The target is a PEP-utilising enzyme mobile domain-containing protein from Arachnida, possibly just one domain of it.

Target sequence: MAPGSMMRGTPVCAGQVKAPVCVVTTLEDADQIQQGDILVTYATDVGWSPYFPLLGGIVTELGGLISHGAVIAREFGLPSIVGVHGATRQFQSGQIVLLDGSQGTIGLAVAE

Starting nanobody (VHH), numbered sequentially along the chain: EVQLLESGGGEVQPGGSLRLSCAASGFTVSSNYMSWYRQAPGKQREWVSTISRNGKTYYAESVKGRFTISRDNAKNTLYLQMSSLRAEDTAVYYCAAYIYDYFRGENQLYWGQGTLVTVKP

Predicted starting complex, target first:
Amino acid sequence: MAPGSMMRGTPVCAGQVKAPVCVVTTLEDADQIQQGDILVTYATDVGWSPYFPLLGGIVTELGGLISHGAVIAREFGLPSIVGVHGATRQFQSGQIVLLDGSQGTIGLAVAE
Amino acid sequence: EVQLLESGGGEVQPGGSLRLSCAASGFTVSSNYMSWYRQAPGKQREWVSTISRNGKTYYAESVKGRFTISRDNAKNTLYLQMSSLRAEDTAVYYCAAYIYDYFRGENQLYWGQGTLVTVKP
Repeated sequence: MAPGSMMRGTPVCAGQVKAPVCVVTTLEDADQIQQGDILVTYATDVGWSPYFPLLGGIVTELGGLISHGAVIAREFGLPSIVGVHGATRQFQSGQIVLLDGSQGTIGLAVAE
Repeated sequence: EVQLLESGGGEVQPGGSLRLSCAASGFTVSSNYMSWYRQAPGKQREWVSTISRNGKTYYAESVKGRFTISRDNAKNTLYLQMSSLRAEDTAVYYCAAYIYDYFRGENQLYWGQGTLVTVKP
């Protein structure tokens, strides 16, 4: 992903968070999630429940305003966007990103 | 107090190798994401590689197959083995840790001072 580039999706929970992204497409890999991570995945369901309290934000490729991930994001007050097609391929775990749940964007951040 | 101290930078010919080290104190390397970043003259600092707490490794496309991130948990030290170095790898390399501060309720980003790698033309 080029520096300064951003991807867009549907805002579902407002707020900004600058944190490492964790790209997890199967639950078998979810044990790498660290406290405060921005989760980037295809979609979430009840199997992800143990991880939601750890997250600082949620980004999904699929889903809409009432998807499981959107409902959970609002319940936990987590900045979140959905419908960010290609997000799991454009980011790699450990990259620092700025997620803007109000504007509906996620992009690589220059770490200070 | 969290501290990160990089070492191992220097001058090298194209195609050469270097190993960078980052000695960490004040936290446990194996319990956190550990990353390398680099900053070339006139450019923004860019991500190079990450090792997750479960040991999975990730690399920027520009360094895949040439760089290897690793850690030594007993020494609390992060490494970057660089091979097949090219002129475009010339940069200051930074060790980074992103650590959750339970007192503040937020992640804190820590950097080392950087170590210069120069790949001669």

All structures and binding effects here are computed rather than measured, so experiments could show something different.

The first candidate carries the binder mutations N32H+Q108L, which, per the model, probably leave affinity for the target about the same. Histidine at 32 only grazes target Q34, as the asparagine does, and position 108 in CDR3 has no lasting contact with either side chain. The starting nanobody remains the best design so far.

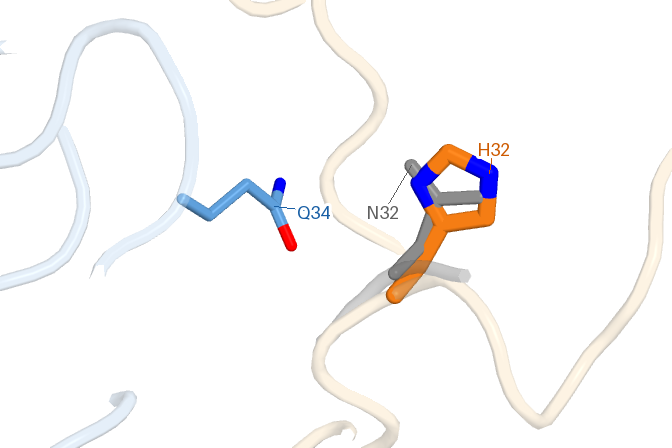
N32H beside target Q34, with the old side chain in gray, the new one in orange and the target in blue. Here and below, any dashes link polar atoms that lie close in one sampled model; only those that persist from model to model count as bonds in the text.

Swapping in K56T is predicted to make the nanobody a far weaker binder. K56, in CDR2, forms a salt bridge with target D29, and with threonine there the model cannot place the binder reliably. A short, neutral side chain cannot replace that charge pair, which this particular binding arrangement seems to need.

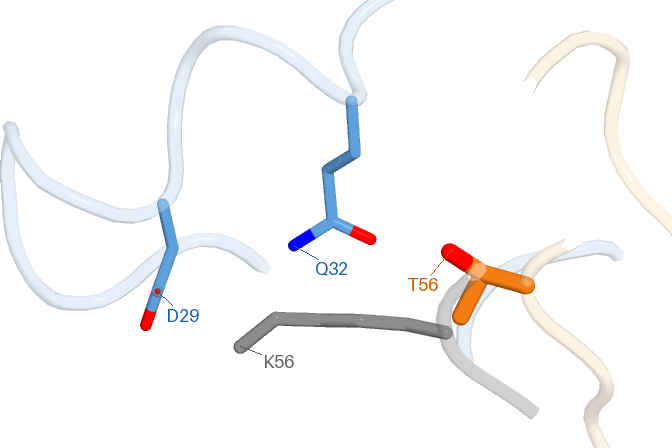
K56T with target D29 and Q32.

Bottom line on Y33F+N107D: much poorer predicted binding. Y33, in CDR1, rests against target P20, C22, Q34 and D37, with a hydrogen bond to D37 and a backbone hydrogen bond to Q34. Binder N107, in CDR3, only brushes target Q35 and G36. The candidate loses a hydroxyl and gains a negative charge, but it yields no dependable complex, and the two effects cannot be separated.

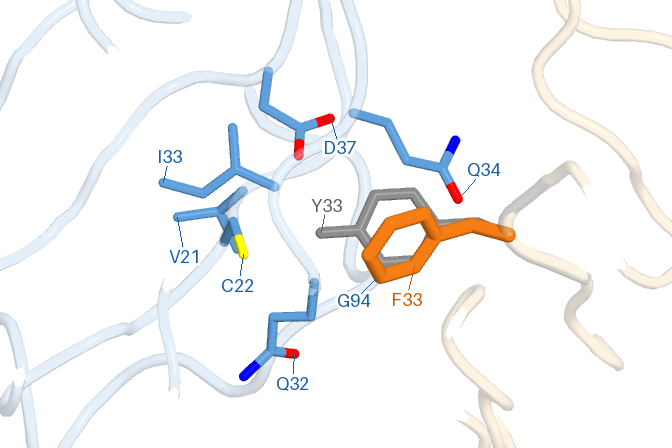
Y33F laid onto the earlier design's pose, among target V21, C22, Q32, I33, Q34, D37 and G94.

Per the model, R53L+Y100F probably lowers affinity sharply. R53, in CDR2, hydrogen-bonds to the backbone of target D31 and I33 and leans on Q34, while Y100, in CDR3, lies against target Q35. Leucine's side chain cannot make those bonds, which is a plausible cost. However, no clear binding mode emerges, and Y100F may also contribute.

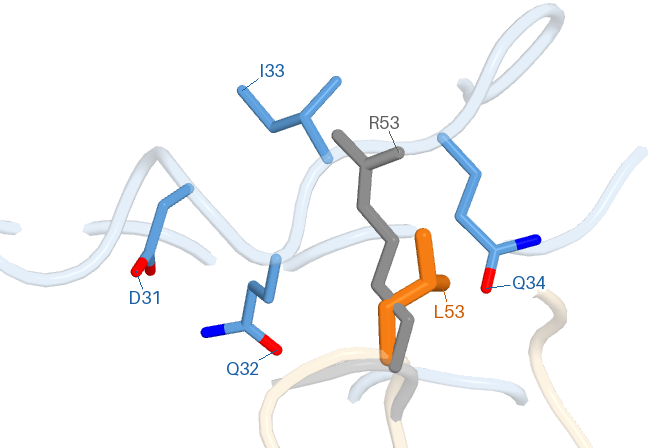
R53L superimposed on the earlier design's pose, with target D31, Q32, I33 and Q34.

Swapping in Y33S is expected to give a stronger binder. Serine keeps the backbone hydrogen bond to target Q34 but gives up the ring's packing and the bond to target D37. The contacts do not explain the gain, though they suggest that the large side chain is dispensable in this arrangement. Y33S is carried forward in the best design so far.

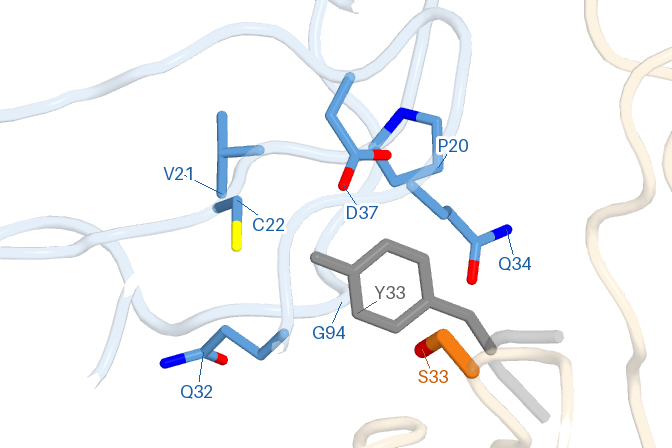
Y33S with target P20, V21, C22, Q32, Q34, D37 and G94.

Bottom line on V29L: predicted binding is essentially unaffected. Neither valine nor leucine at this CDR1 position stays in touch with the target, so a conservative hydrophobic change has little to act on. The mutation is not kept.

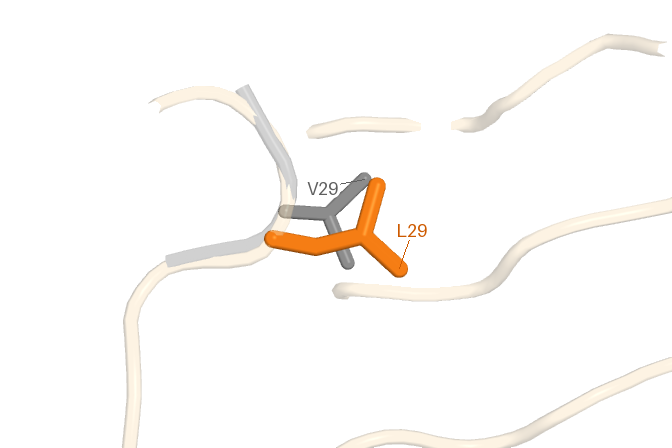
V29L, with no target residue close enough to draw.

According to the model, T50I+Y102Q probably causes a large drop in affinity. T50, in CDR2, sits against target G94, and Y102, in CDR3, against target Q35. Isoleucine may crowd the close approach to the glycine, and glutamine removes an aromatic surface. Both explanations are tentative, since the mutations come together and the complex is too uncertain to interpret.

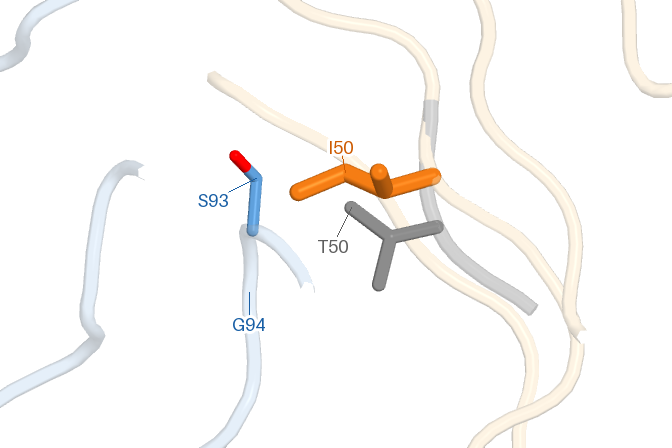
T50I next to target S93 and G94.

Swapping in Y98D is predicted to leave a much weaker binder. Y98, in CDR3, covers target A19, P20 and I96 and has a backbone hydrogen bond to target Q34. With aspartate, the model finds no convincing fit. The patch is nonpolar, so a short, charged side chain would likely cover it poorly and be costly to remove from water.

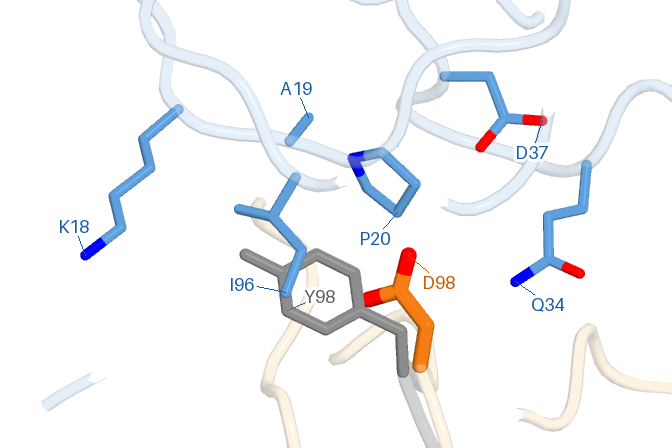
Y98D laid onto the earlier design's pose, with target K18, A19, P20, Q34, D37 and I96.

Bottom line on N54D+Y102M: far poorer modelled binding. N54, in CDR2, hydrogen-bonds to target D31 and nestles against it and Q32, while binder Y102 contacts target Q35. An aspartate beside target D31 could be repelled. The binder's placement becomes uncertain, however, and losing the ring at 102 may matter too.

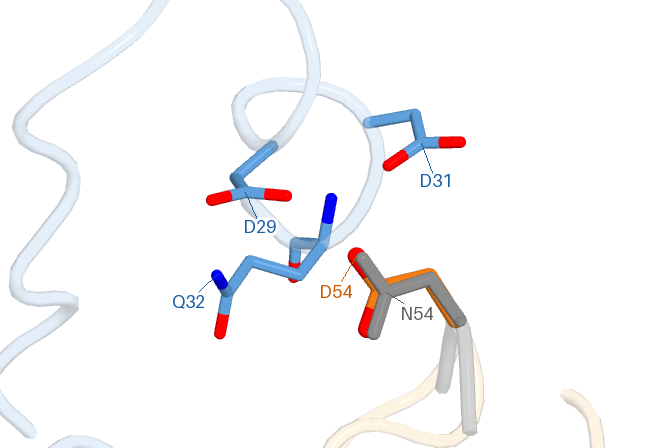
N54D overlaid on the earlier design's pose, near target D29, D31 and Q32.

Per the model, K56T, now made in the design carrying Y33S, probably lowers affinity. The lysine lies along target D29 and forms a salt bridge with it, whereas threonine keeps no stable contact. The likely cause is the loss of a charge pair with nothing gained in return.

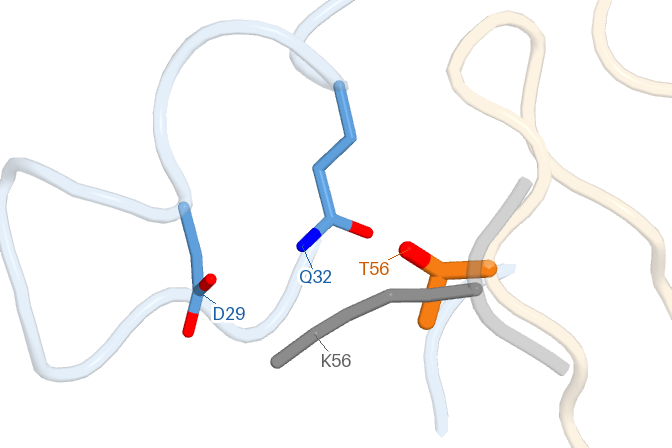
K56T in the Y33S design, with target D29 and Q32.

Swapping in R104L is expected to leave an about equally good binder. This CDR3 position does not engage the target consistently as arginine or as leucine, which may be why even removing a charge matters so little. The best design so far still carries only Y33S.

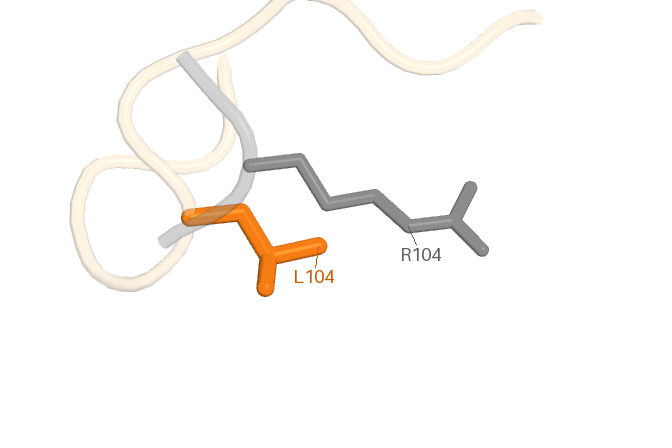
R104L, with no target residue near enough to be shown.

Bottom line on N54R+Y58Q: a steep fall in predicted binding. Binder N54 hydrogen-bonds to target D31. Y58, also in CDR2, hydrogen-bonds to target Q32 and lies across target Q92 and S93. Arginine may be too long for the first site, and glutamine lacks the broad ring that covers the second. With no trustworthy structure for the pair, neither can be singled out.

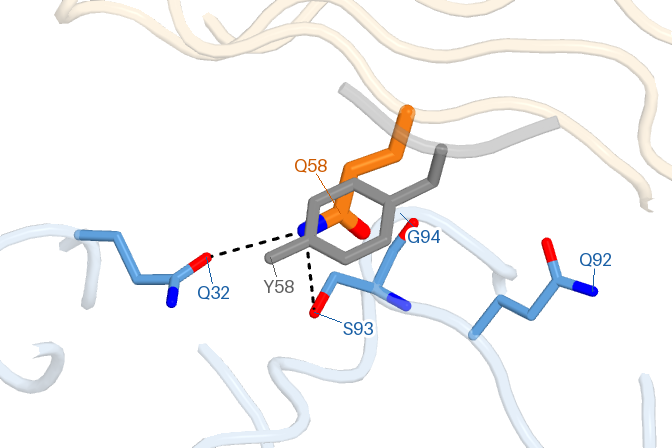
Y58Q with target Q32, Q92, S93 and G94.

The model indicates that S35Q+R53L probably reduces affinity. Binder position 35, in CDR1, only skims target G94 before and after. Leucine at 53 preserves the packing against target Q32 and Q34 but loses arginine's hydrogen bond to the backbone of target I33. That loss may outweigh a new bond from binder N107 to the backbone of target G36, although an effect of S35Q is not excluded.

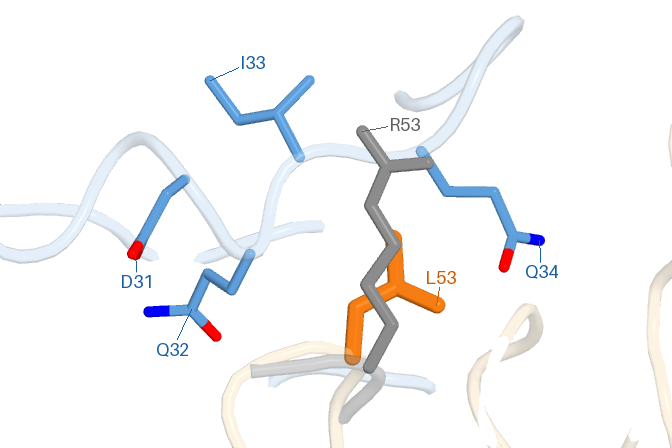
R53L beside target D31, Q32, I33 and Q34.

Swapping in K56T+Y98L is predicted to make a stronger binder, and this becomes the best design so far. L98 loses tyrosine's backbone bond to target Q34 but covers target K18 as well as A19, P20 and I96. T56 gives up the salt bridge to target D29 and only grazes Q34.

The binder also shifts on the target. Its framework residues Y37 and W47 gain contacts with target V110 and G94, respectively, and its T50 gains a hydrogen bond to the G94 backbone. Binder S33 loses its bond to target Q34, while S52 and R53 lose their contacts with target Q32. Since K56T alone is unfavorable in the same background, the gain appears to depend on Y98L, by itself or through the pairing. Leucine may fit the nonpolar patch in a way that makes the salt bridge unnecessary.

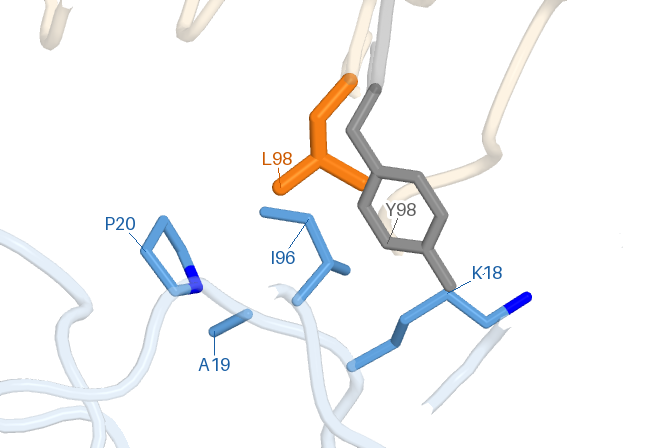
Y98L with target K18, A19, P20 and I96, the old binder laid onto the new pose.

Bottom line on N54H: much poorer computed binding. In the shifted arrangement, binder N54 sits against target Q34 and holds it with two kinds of hydrogen bond, backbone and side chain. Histidine retains the packing and a hydrogen bond but loses the backbone one, and neighboring R53 loses its bond to the backbone of target Q35. The bulkier ring may keep this part of CDR2 from seating closely.

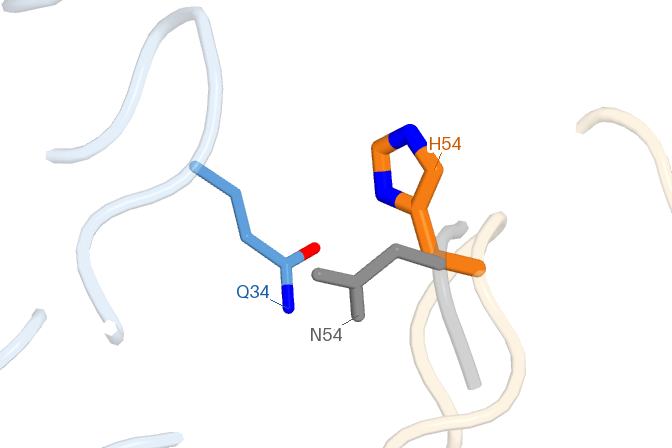
N54H against target Q34.

Per the model, S31D+S33Y probably boosts affinity. Binder position 31 makes no sustained contact either way. At 33, serine is only just in reach of target P20 and I96, whereas the restored tyrosine rests on P20 and hydrogen-bonds to target D37. Framework Q44 gains contact with target P3, while binder N54 loses its backbone bond to target Q34 and binder L109 leaves target I96.

The contacts point to the tyrosine, whose value seems to depend on how the binder sits, but no candidate separates it from S31D. Both mutations join the best design so far.

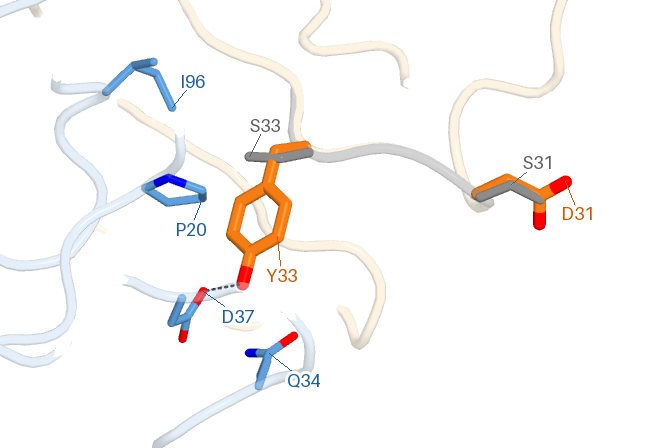
S31D+S33Y with target P20, Q34, D37 and I96.

Swapping in Y58H+N107E is expected to leave a far weaker binder. Histidine at 58 keeps tyrosine's contacts with target S93 and G94 and adds a hydrogen bond to the S93 backbone, and binder L109 regains target I96. At 107, however, asparagine's hydrogen bond to the backbone of target K18 gives way to a glancing contact from glutamate. This is the more visible loss, though Y58H may share the responsibility.

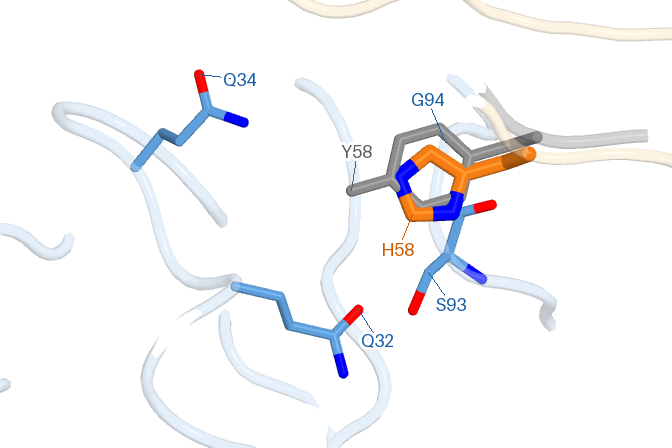
Y58H with target Q32, Q34, S93 and G94.

Bottom line on N107D: far poorer predicted binding. Aspartate loses the hydrogen bond to the backbone of target K18 and scarcely reaches that residue. Elsewhere, binder Y33 gains a bond to target Q34 as binder N54 loses one. Aspartate is about the size of asparagine, but its charged side chain cannot donate a hydrogen bond. A need for a neutral donor here would explain this result and also fit the glutamate candidate.

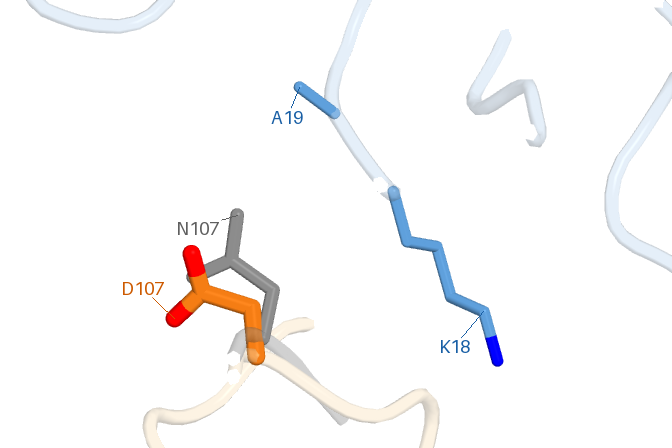
N107D beside target K18 and A19.

The best design overall carries S31D+K56T+Y98L, with position 33 back at its original tyrosine. It is predicted to bind far better than the starting nanobody, and its interface is modelled with confidence.

Final sequence: EVQLLESGGGEVQPGGSLRLSCAASGFTVSDNYMSWYRQAPGKQREWVSTISRNGTTYYAESVKGRFTISRDNAKNTLYLQMSSLRAEDTAVYYCAALIYDYFRGENQLYWGQGTLVTVKP

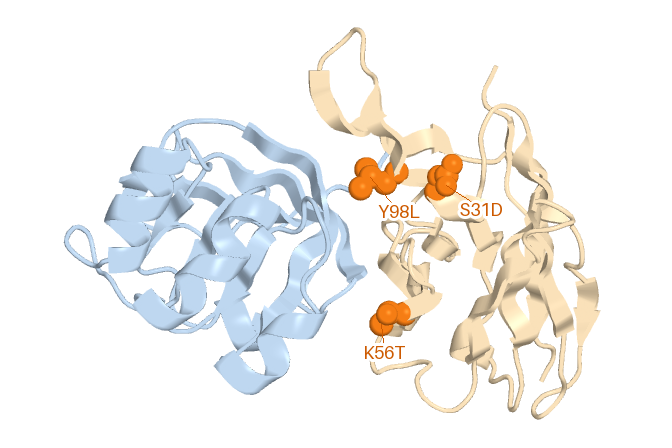
The whole final complex, with the target in pale blue, the binder in pale orange and the side chains that differ from the start as orange spheres.

For this target, the predictions favor a hydrophobic contact surrounded by well-placed hydrogen bonds, many of them to the target's backbone. In CDR3, they favor leucine at 98 over target K18, A19, P20 and I96, and asparagine at 107 to bond with the K18 backbone. With the binder seated this way, tyrosine at 33 appears to suit target P20 and D37, although serine does better in the starting arrangement.

In CDR2, the favored side chains are mostly small and polar: T50 bonds to the backbone of target G94, and S52 and N54 to target Q34. The longer R53 reaches the backbone of target Q35, Y58 covers target S93 and G94, and Y59 makes a backbone bond to target Q92. Framework Q44, W47 and W111 add packing, though these, like S52 and Y59, are never varied.

The predictions argue against acidic residues at binder positions 98 and 107 and against histidine at 54. Other replacements at 50, 53, 54 and 58 also fare badly, but are tried only in pairs. Lysine at 56 is worth keeping while it pairs with target D29, and is replaced without a net cost only alongside Y98L. Mutations at positions with little or no contact, such as 29, 32, 104 and 108, leave predicted binding about where it is.